Varying a minibinder against gamma-glutamyl cyclotransferase

The target is gamma-glutamyl cyclotransferase from Desulfuromonadales: MLYFAYGHNMDPEVLAQRGVSFSRVCTGKIRGMRLVFHKPGEDGSGKADIQDHRGSVAEGVIYDVPEESLANLDVYEGVDKGHYRRQLIKVQTFKGELECVVYRAAKFKNGLKPSRQYLGALIRGAAVHGLSADYQVFLKSHLTAD

The starting binder is: DKHELLIETAVKFAKINEESDVPGKKEIQKIFSDFVEDATLYIQTKDKKYRKKAEKSYKELTKRLKKYPELLELLELTMKLAELIAKQ

In silico complex, binder last:
């Protein structure tokens, strides 16, 4: 199953710390959506979501994951606790459009900022996977809670 | 709002840069990257070294943006962000 990661799961070190390895397929873009950090974390910081925003692009990494790994992702993302929800979304790639599973926030709060560590994972993932230069600047334009 | 202006500037730059085909586009992108990163770090840390770096990039960036009418919106956003930094 294809999984589109736009948050800290783009960072190979985050995946390694969780003891997981996903098969990388390619990078992808979703036009008309913007990365935001409005999902409340337990530490009071903002975790990633993507939301509709005309003129914006959300970028990320597509992995091919076993169904068991996707079920474990549901637990990690707190799906049954109402933190994130699964959605199918079409992602633009160099090979054309791919339909992917994505996790979208089910809870959100205004005024949150990502932690420095959390945003750092996105920046590392973006660099490692070669997300667009403009997107890497966009990530680096965010203030952090700490 | 400083945070919102930083983000909107980066988002609008990316959109206009993708849509434009001006000479020197790669150089403009690199200078813009330096400007926004240093501006963000100054706002976050208040460390004046980042303000000084951002001011250098601002001069080089505006010089180049002024050459192209299709980049006028980027020039305006750049000037707005520079003004915000100067007031901090």
């Amino acid at each position: 199953m294809l999984y589109f990661a736009y948050g800290h799961n783009m960072d190979p070190e985050v995946l390694a710390q969780r003891g997981v390895s996903f098969s990388r397929v390619c990078t992808g873009k979703i036009r008309g959506m913007r990365l935001v950090f409005h999902k409340p974390g337990e530490d009071g910081s903002g975790k990633a979501d993507i939301q509709d925003h005309r003129g914006s692009v959300a970028e990320g990494v597509i992995y091919d994951v076993p169904e068991e790994s996707l079920a474990n992702l549901d637990v990690y993302e707190g799906v049954d606790k109402g933190h994130y929800r699964r959605q199918l979304i079409k992602v633009q790639t160099f090979k054309g459009e791919l339909e992917c599973v994505v996790y979208r926030a089910a809870k959100f709060k205004n005024g949150l900022k990502p932690s420095r560590q959390y945003l750092g994972a996105l920046i590392r993932g973006a660099a490692v996977h070669g997300l667009s230069a403009d997107y890497q600047v966009f990530l680096k334009s965010h203030l952090t809670a700490d | 709002d400083k945070h919102e202006l930083l983000i909107e500037t980066a988002v609008k730059f990316a959109k206009i840069n993708e849509e434009s085909d001006v000479p020197g586009k790669k150089e403009i992108q690199k200078i813009f990257s330096d400007f926004v990163e240093d501006a963000t770090l100054y706002i976050q840390t208040k460390d004046k070294k980042y303000r000084k770096k951002a001011e250098k990039s601002y001069k080089e960036l505006t010089k180049r943006l002024k050459k192209y009418p299709e980049l006028l919106e980027l020039l305006e956003l750049t000037m707005k962000l520079a003004e915000l930094i100067a007031k901090q």

The structures and binding effects described here may be plausible, but all are computed predictions, not measurements.

What do I7H and E18Q, both in the binder's first helix, do to the starting design?

Prediction: The modelled interface deteriorates sharply. His7 keeps the contacts Ile7 makes with the target's Phe138 and His142 and adds a hydrogen bond to its Ser141. Neutral Gln18 gives up Glu18's salt bridge with target Arg31, and binder Leu6 and Ala10 lose their hydrophobic partners. The starting design remains the parent sequence, the one on which the next variant is built.

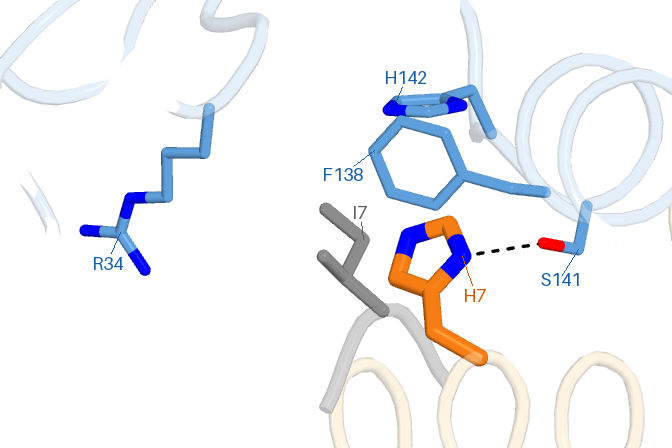
I7H, with the old side chain in gray, the new one in orange, and target Arg34, Phe138, Ser141 and His142 in blue. These views use one predicted model apiece and draw its polar contacts as dashes; the discussion ignores those that don't recur across predictions.

What if F13R in the first helix and S33K in the second add positive charge?

Prediction: This variant is expected to be a much weaker binder. In the parent sequence, Phe13 and Ser33 only graze the target's Asp134 and Val137, respectively. With long, charged side chains in their place, the binder has no reliable modelled position, and such light contacts do not explain why.

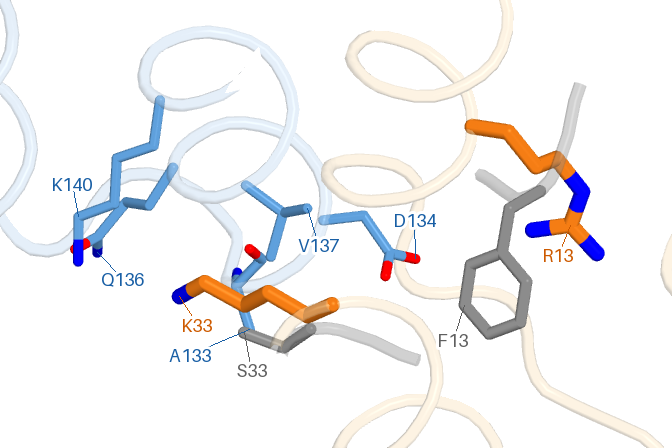
F13R and S33K, overlaid on the parent sequence's pose, near target Asp134, Val137 and Lys140.

How does the binder fare with I7Q and E18K in the first helix and Q29T in the second?

Prediction: The effect is positive, and this variant becomes the parent sequence. The binder shifts on the target. Gln7 still lies against target Phe138, and its amide makes a hydrogen bond to Ser141 that isoleucine's side chain cannot. Lys18 forms a salt bridge with target Asp134, despite approaching the like charge of target Lys29, while binder Thr29 drops Gln29's hydrogen bond to that aspartate. Binder His3 also gains a hydrogen bond to the backbone of target Ser141. No single change can be given the credit.

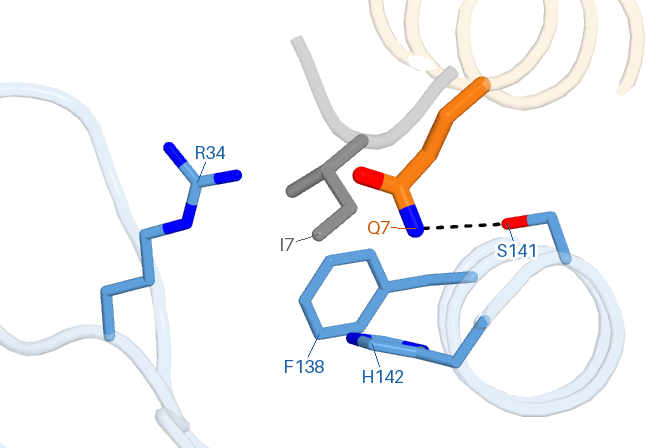
I7Q among target Arg34, Phe138, Ser141 and His142.

What follows from L6S in the first helix, together with V36H and L41Y in the second?

Prediction: The modelled interface deteriorates badly, leaving no dependable pose. Of the three binder residues replaced, only Val36 is well engaged, resting on target Val137 and Ser141. Leu6 has no steady partner, and Leu41 just brushes target Arg116. A larger, polar histidine may fit poorly in the valine's space, though that change is not tested alone.

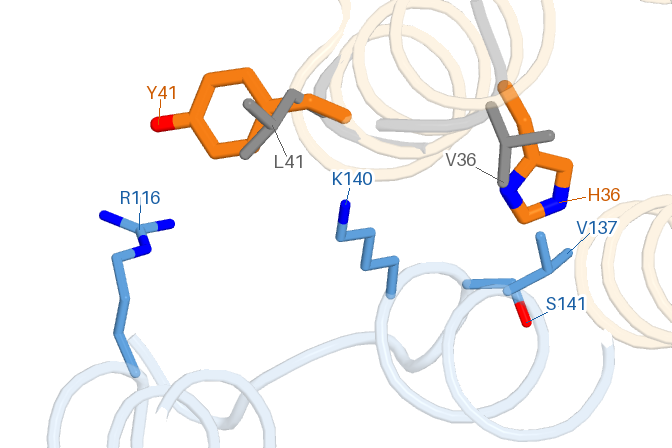
V36H and L41Y, overlaid on the parent sequence's pose, with target Arg116, Val137, Lys140 and Ser141.

How do H3V and Q7Y, a turn apart in the first helix, affect binding?

Prediction: A far weaker binder is expected. In the parent sequence, His3 and Gln7 both hydrogen-bond to target Ser141. Valine's side chain cannot do this, and tyrosine holds its polar group much farther out than glutamine. Disturbing both bonds may be why the variant cannot be placed with confidence.

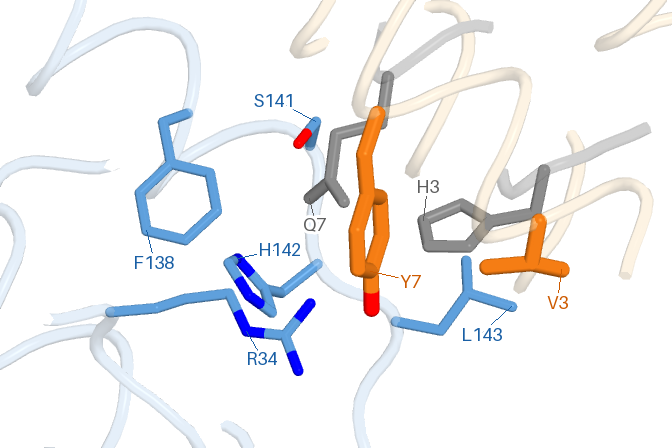
Q7Y and H3V beside target Phe138, Ser141, His142 and Leu143.

What about H3D in the first helix, paired with V36T in the second?

Prediction: The effect is strongly negative. Thr36, close to valine in shape, keeps the contacts with target Val137 and Ser141. Asp3 stays against target Leu143 but bonds to that residue's backbone instead of Ser141's. Binder Gln7 loses its hold on Ser141 too, which suggests that the cost lies in rearranging the polar contacts around this serine.

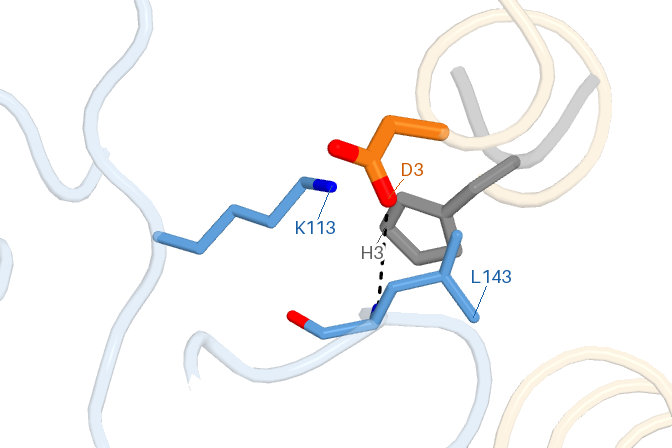
H3D, with the old binder overlaid on the new pose, near target Lys113 and Leu143.

What happens with a tyrosine in each of the first two helices, through K15Y and T40Y?

Prediction: The modelled interface deteriorates markedly. Binder Lys15 lies against target Asp134, whereas Tyr15 hardly reaches it. Tyr40 meets target Ser141 much as Thr40 does. Removing a positive charge beside an aspartate could hurt, as could the extra bulk at position 40, but the two cannot be separated here.

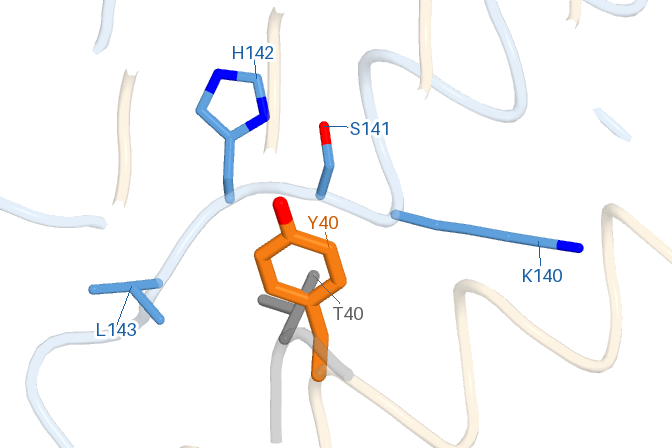
T40Y next to target Lys140, Ser141, His142 and Leu143.

How does the first helix take the neighbouring changes A14H and K15T?

Prediction: Binding is expected to be much weaker, and no convincing complex emerges. Binder Ala14 sits against target Asp134 and Val137 with only a methyl group, so a histidine ring probably crowds that spot. Thr15 also removes a positive charge from beside the same aspartate.

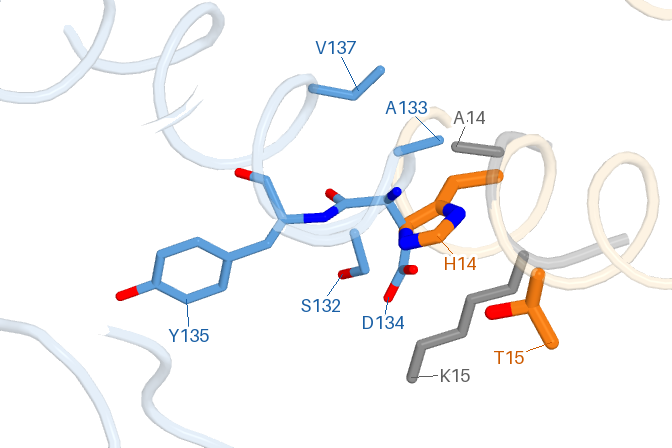
A14H and K15T, overlaid on the parent sequence's pose, by target Ala133, Asp134 and Val137.

What comes of shortening two first-helix side chains with Q7S and K18Q?

Prediction: The effect is large and negative. Ser7 still hydrogen-bonds to target Ser141 but lacks glutamine's packing against that residue and Phe138. Gln18 loses the salt bridge to target Asp134 and only skims the surface. As with His7 earlier, a hydrogen bond from binder position 7 does not appear to be enough by itself.

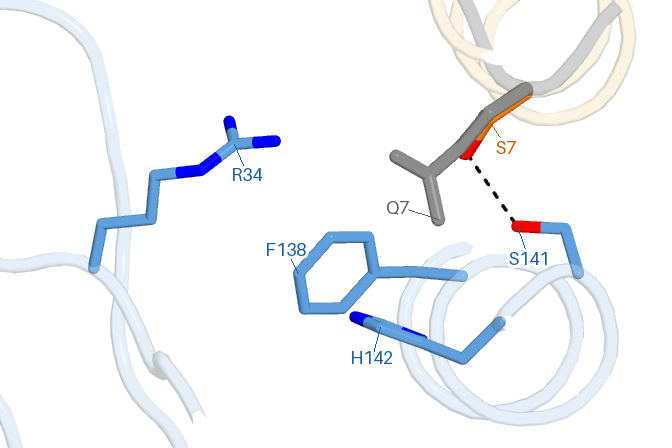
Q7S with target Arg34, Phe138, Ser141 and His142.

Where do H3F and K18R in the first helix, plus F32Y in the second, leave the design?

Prediction: The modelled interface deteriorates substantially, and the binder shifts. Phe3 rests on target His142 and Leu143 but cannot make histidine's hydrogen bond to the Ser141 backbone. Arg18 leaves target Asp134 for Gly55 and Val57, while Tyr32 keeps the contact with target Val137. Binder Gln7 gains hydrogen bonds but loses its packing, so the new contacts apparently fail to replace the old.

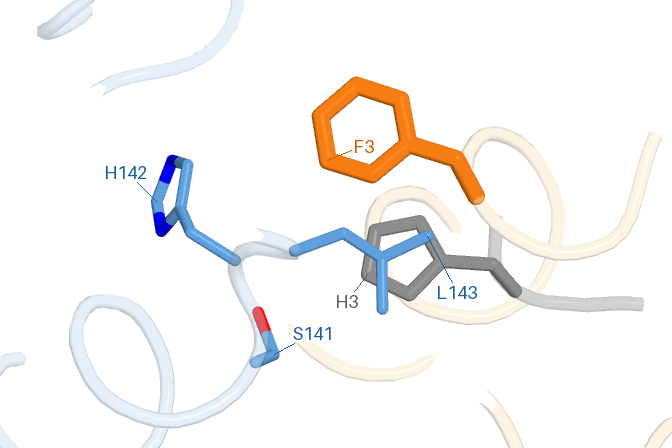
H3F alongside target Ser141, His142 and Leu143.

What is the effect of V36E, L41A and I43L, all in the second helix?

Prediction: The variant is expected to bind far more weakly, and its placement is uncertain. Binder Leu41 and Ile43 make only glancing contact with target Arg116 and Leu143. The likelier culprit is V36E, which would put a charge against hydrophobic target Val137, where shedding water is costly for a carboxylate.

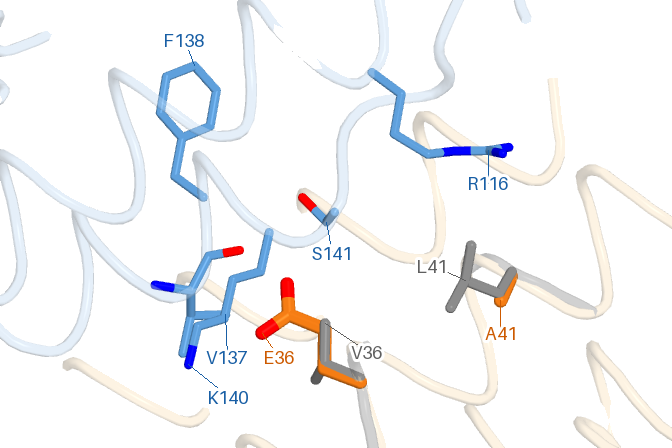
V36E and L41A, overlaid on the parent sequence's pose, near target Arg116, Val137 and Ser141.

And if A14F in the first helix is combined with T40S in the second?

Prediction: The effect is heavily negative, with no trustworthy pose. Ser40 lacks a methyl group of the threonine that lies on target Ser141. Phe14 is the more drastic replacement, bringing a large ring to where alanine sits close to target Asp134 and Val137. Crowding is again a reasonable inference.

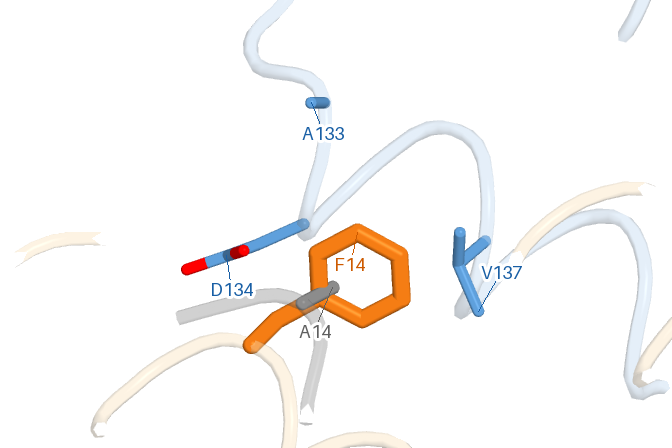
A14F facing target Ala133, Asp134 and Val137.

How does the binder respond to two glutamates, H3E in the first helix and S33E in the second?

Prediction: The modelled interface deteriorates severely. In the parent sequence, His3 touches target Leu143 and bonds to the Ser141 backbone, while Ser33 hydrogen-bonds to target Lys140. Glu33 could in principle pair with that lysine, but the variant has no settled pose in which to check. Glu3 offers neither histidine's ring nor its hydrogen bond donor, which may matter more.

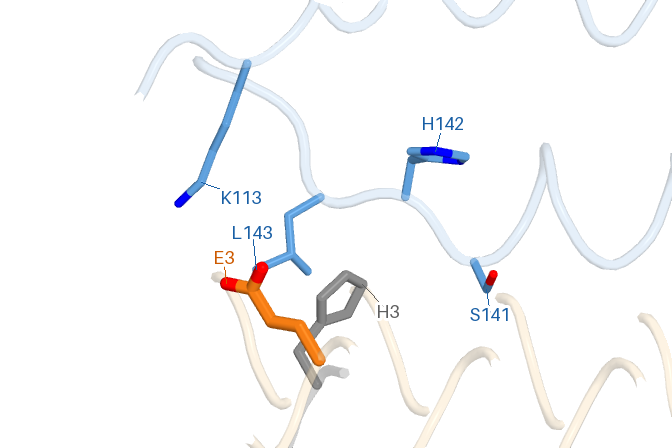
H3E with target Lys113, Ser141, His142 and Leu143.

What do L41Q in the second helix and K56S in the third bring?

Prediction: A stronger binder is expected, and both changes enter the parent sequence. Gln41, like the leucine before it, only brushes target Arg116, and binder position 56 has no steady target contact either way. The visible gain lies elsewhere, as binder Glu37 settles against target Lys140 in a salt bridge. Glutamine may suit the rim of the interface, but the changed residues' own contacts do not explain the result.

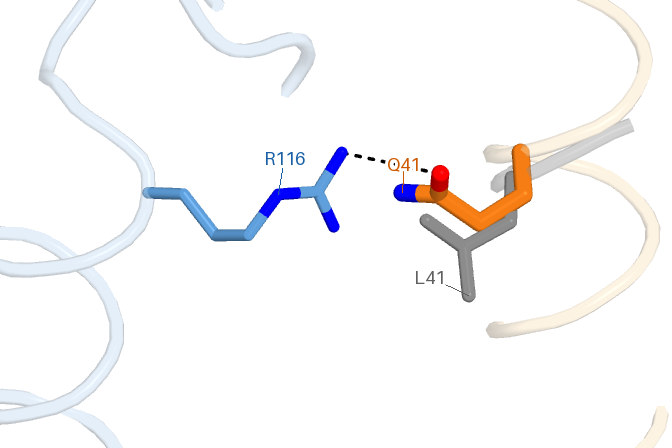
L41Q near target Arg116.

What happens when Q7Y is paired with K15M in the first helix?

Prediction: The effect is strongly negative. In the parent sequence, Gln7 now hydrogen-bonds to target Arg34, Ser141 and the backbone of Phe138. In the variant the binder moves to another patch, with Tyr7 among target Pro12, Leu15, Arg24, Tyr63 and His129, and Met15 around target Val20. Binder Val11, Ala14 and Lys18 lose contacts at the original site. Both Tyr7 variants thus suggest that the ring is hard to accommodate there.

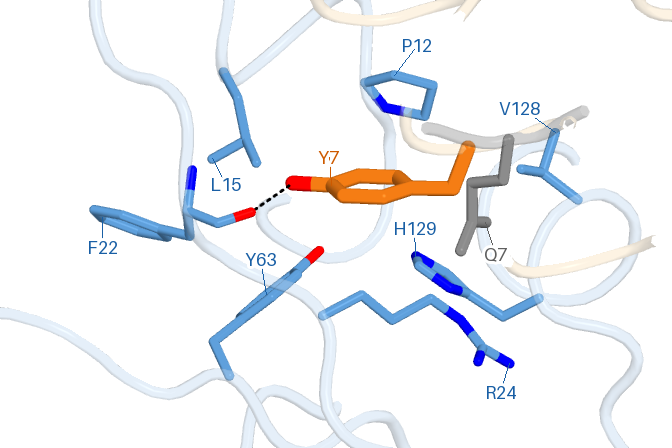
Q7Y, with the old binder overlaid on the new pose, among target Pro12, Leu15, Arg24, Tyr63 and His129.

How does a more hydrophobic first helix, with Q7I and A14L, compare?

Prediction: The modelled interface deteriorates greatly. Ile7 lies against target Phe138, Ser141 and His142 but makes none of glutamine's hydrogen bonds. Leu14 still touches target Asp134 and Val137, while binder Lys18 loses its salt bridge to that aspartate. Extra hydrophobic bulk seems a poor trade for an amide at position 7 and a small residue at 14.

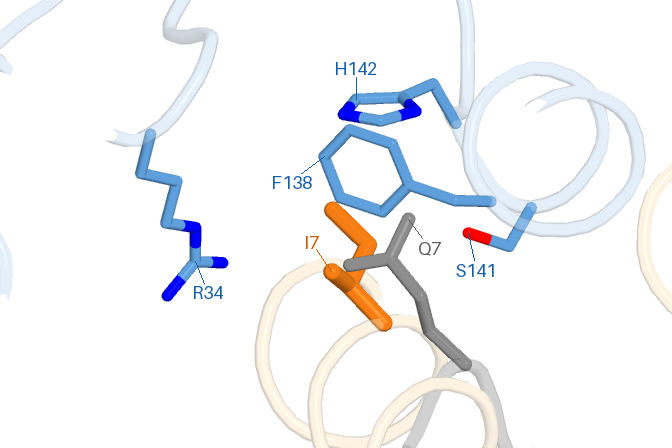
Q7I beside target Arg34, Phe138, Ser141 and His142.

What results from L6Y and the charge reversal K18E, both in the first helix?

Prediction: The modelled interface improves, and both changes join the parent sequence. Tyr6, like Leu6, only grazes target Ser141. Glu18 gives up the salt bridge with target Asp134 and barely reaches Ala133. Binder Val36 gains contact with target Lys140, but Gln7 loses its bond to target Arg34 and its packing on Phe138. These contacts do not account for the improvement, though they indicate that the salt bridge from position 18 is dispensable.

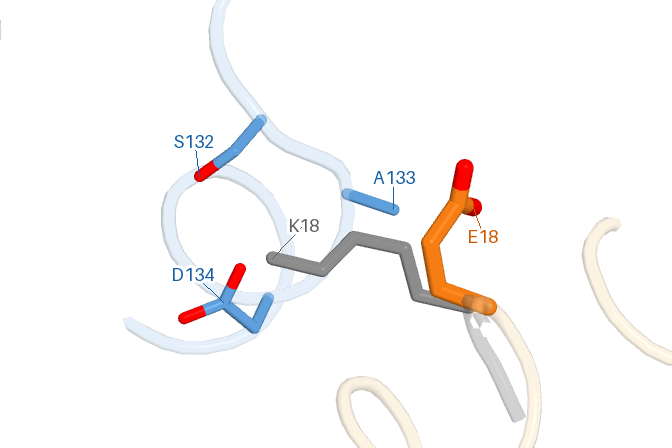
K18E by target Ser132, Ala133 and Asp134.

What do H3I in the first helix and K87L in the fourth do?

Prediction: This variant is expected to be a much weaker binder, with no reliable position on the target. Binder Lys87 has no steady target partner, so suspicion falls on H3I. Isoleucine might still touch target Leu143, but its side chain cannot hydrogen-bond to the Ser141 backbone as histidine does.

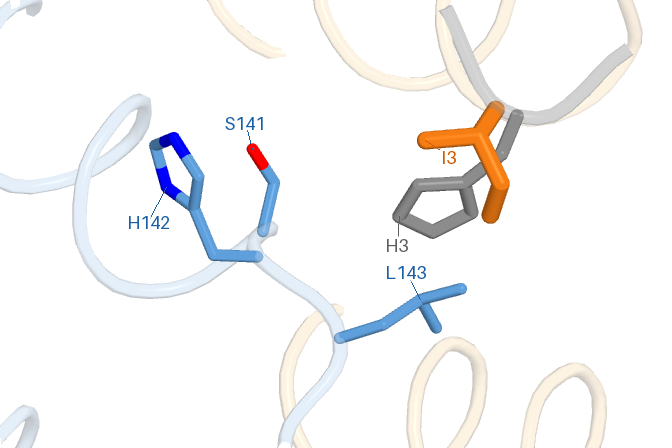
H3I next to target Ser141, His142 and Leu143.

The best design overall is the variant that adds L6Y and K18E, and it is predicted to be a far stronger binder than the start. It differs from the start by L6Y, I7Q, Q29T, L41Q and K56S, with position 18 back at its original glutamate.

Its sequence is: DKHELYQETAVKFAKINEESDVPGKKEITKIFSDFVEDATQYIQTKDKKYRKKAESSYKELTKRLKKYPELLELLELTMKLAELIAKQ

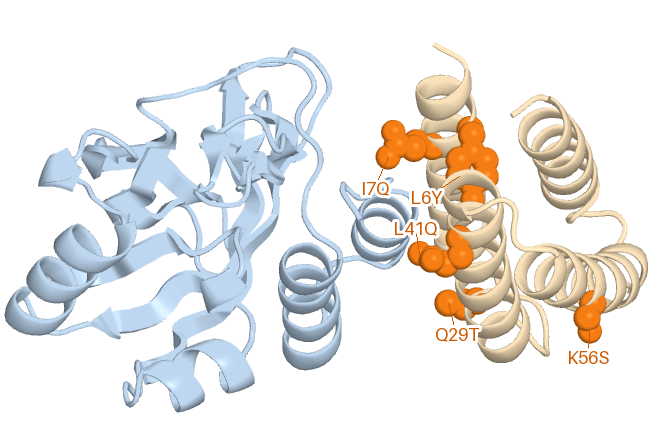
The whole final complex, with the target in pale blue, the binder in pale orange and the side chains that differ from the start as orange spheres.

The predictions favor a binder whose first two helices cover the target's helix from Asp134 to Ser141 and the loop that follows. Target Ser141 is the focus of the polar contacts. Binder His3 bonds to its backbone while resting on target Leu143, and binder Gln7 both packs against the serine and hydrogen-bonds to it. Every variant that replaces His3 or Gln7 fares much worse, although changes always come in groups, so each preference is an inference.

Around that centre, the favored binder places hydrophobic side chains on the target's hydrophobic ones: Val11 on Phe138, Phe32 and Val36 on Val137, and Ile43 on Leu143. It keeps a small Ala14 and a positive Lys15 beside target Asp134, and a compact Thr40 against target Ser141. Its polar Ser33 and Gln44 add hydrogen bonds to target Lys140 and the Thr144 backbone, respectively. Binder positions 6, 18 and 41 lie at the rim and give less clear guidance.

The predictions weigh against enlarging the binder's Ala14, making its Val36 polar or charged, removing the charge of its Lys15, or exchanging its His3 or Gln7, even for residues that offer hydrogen bonds of their own.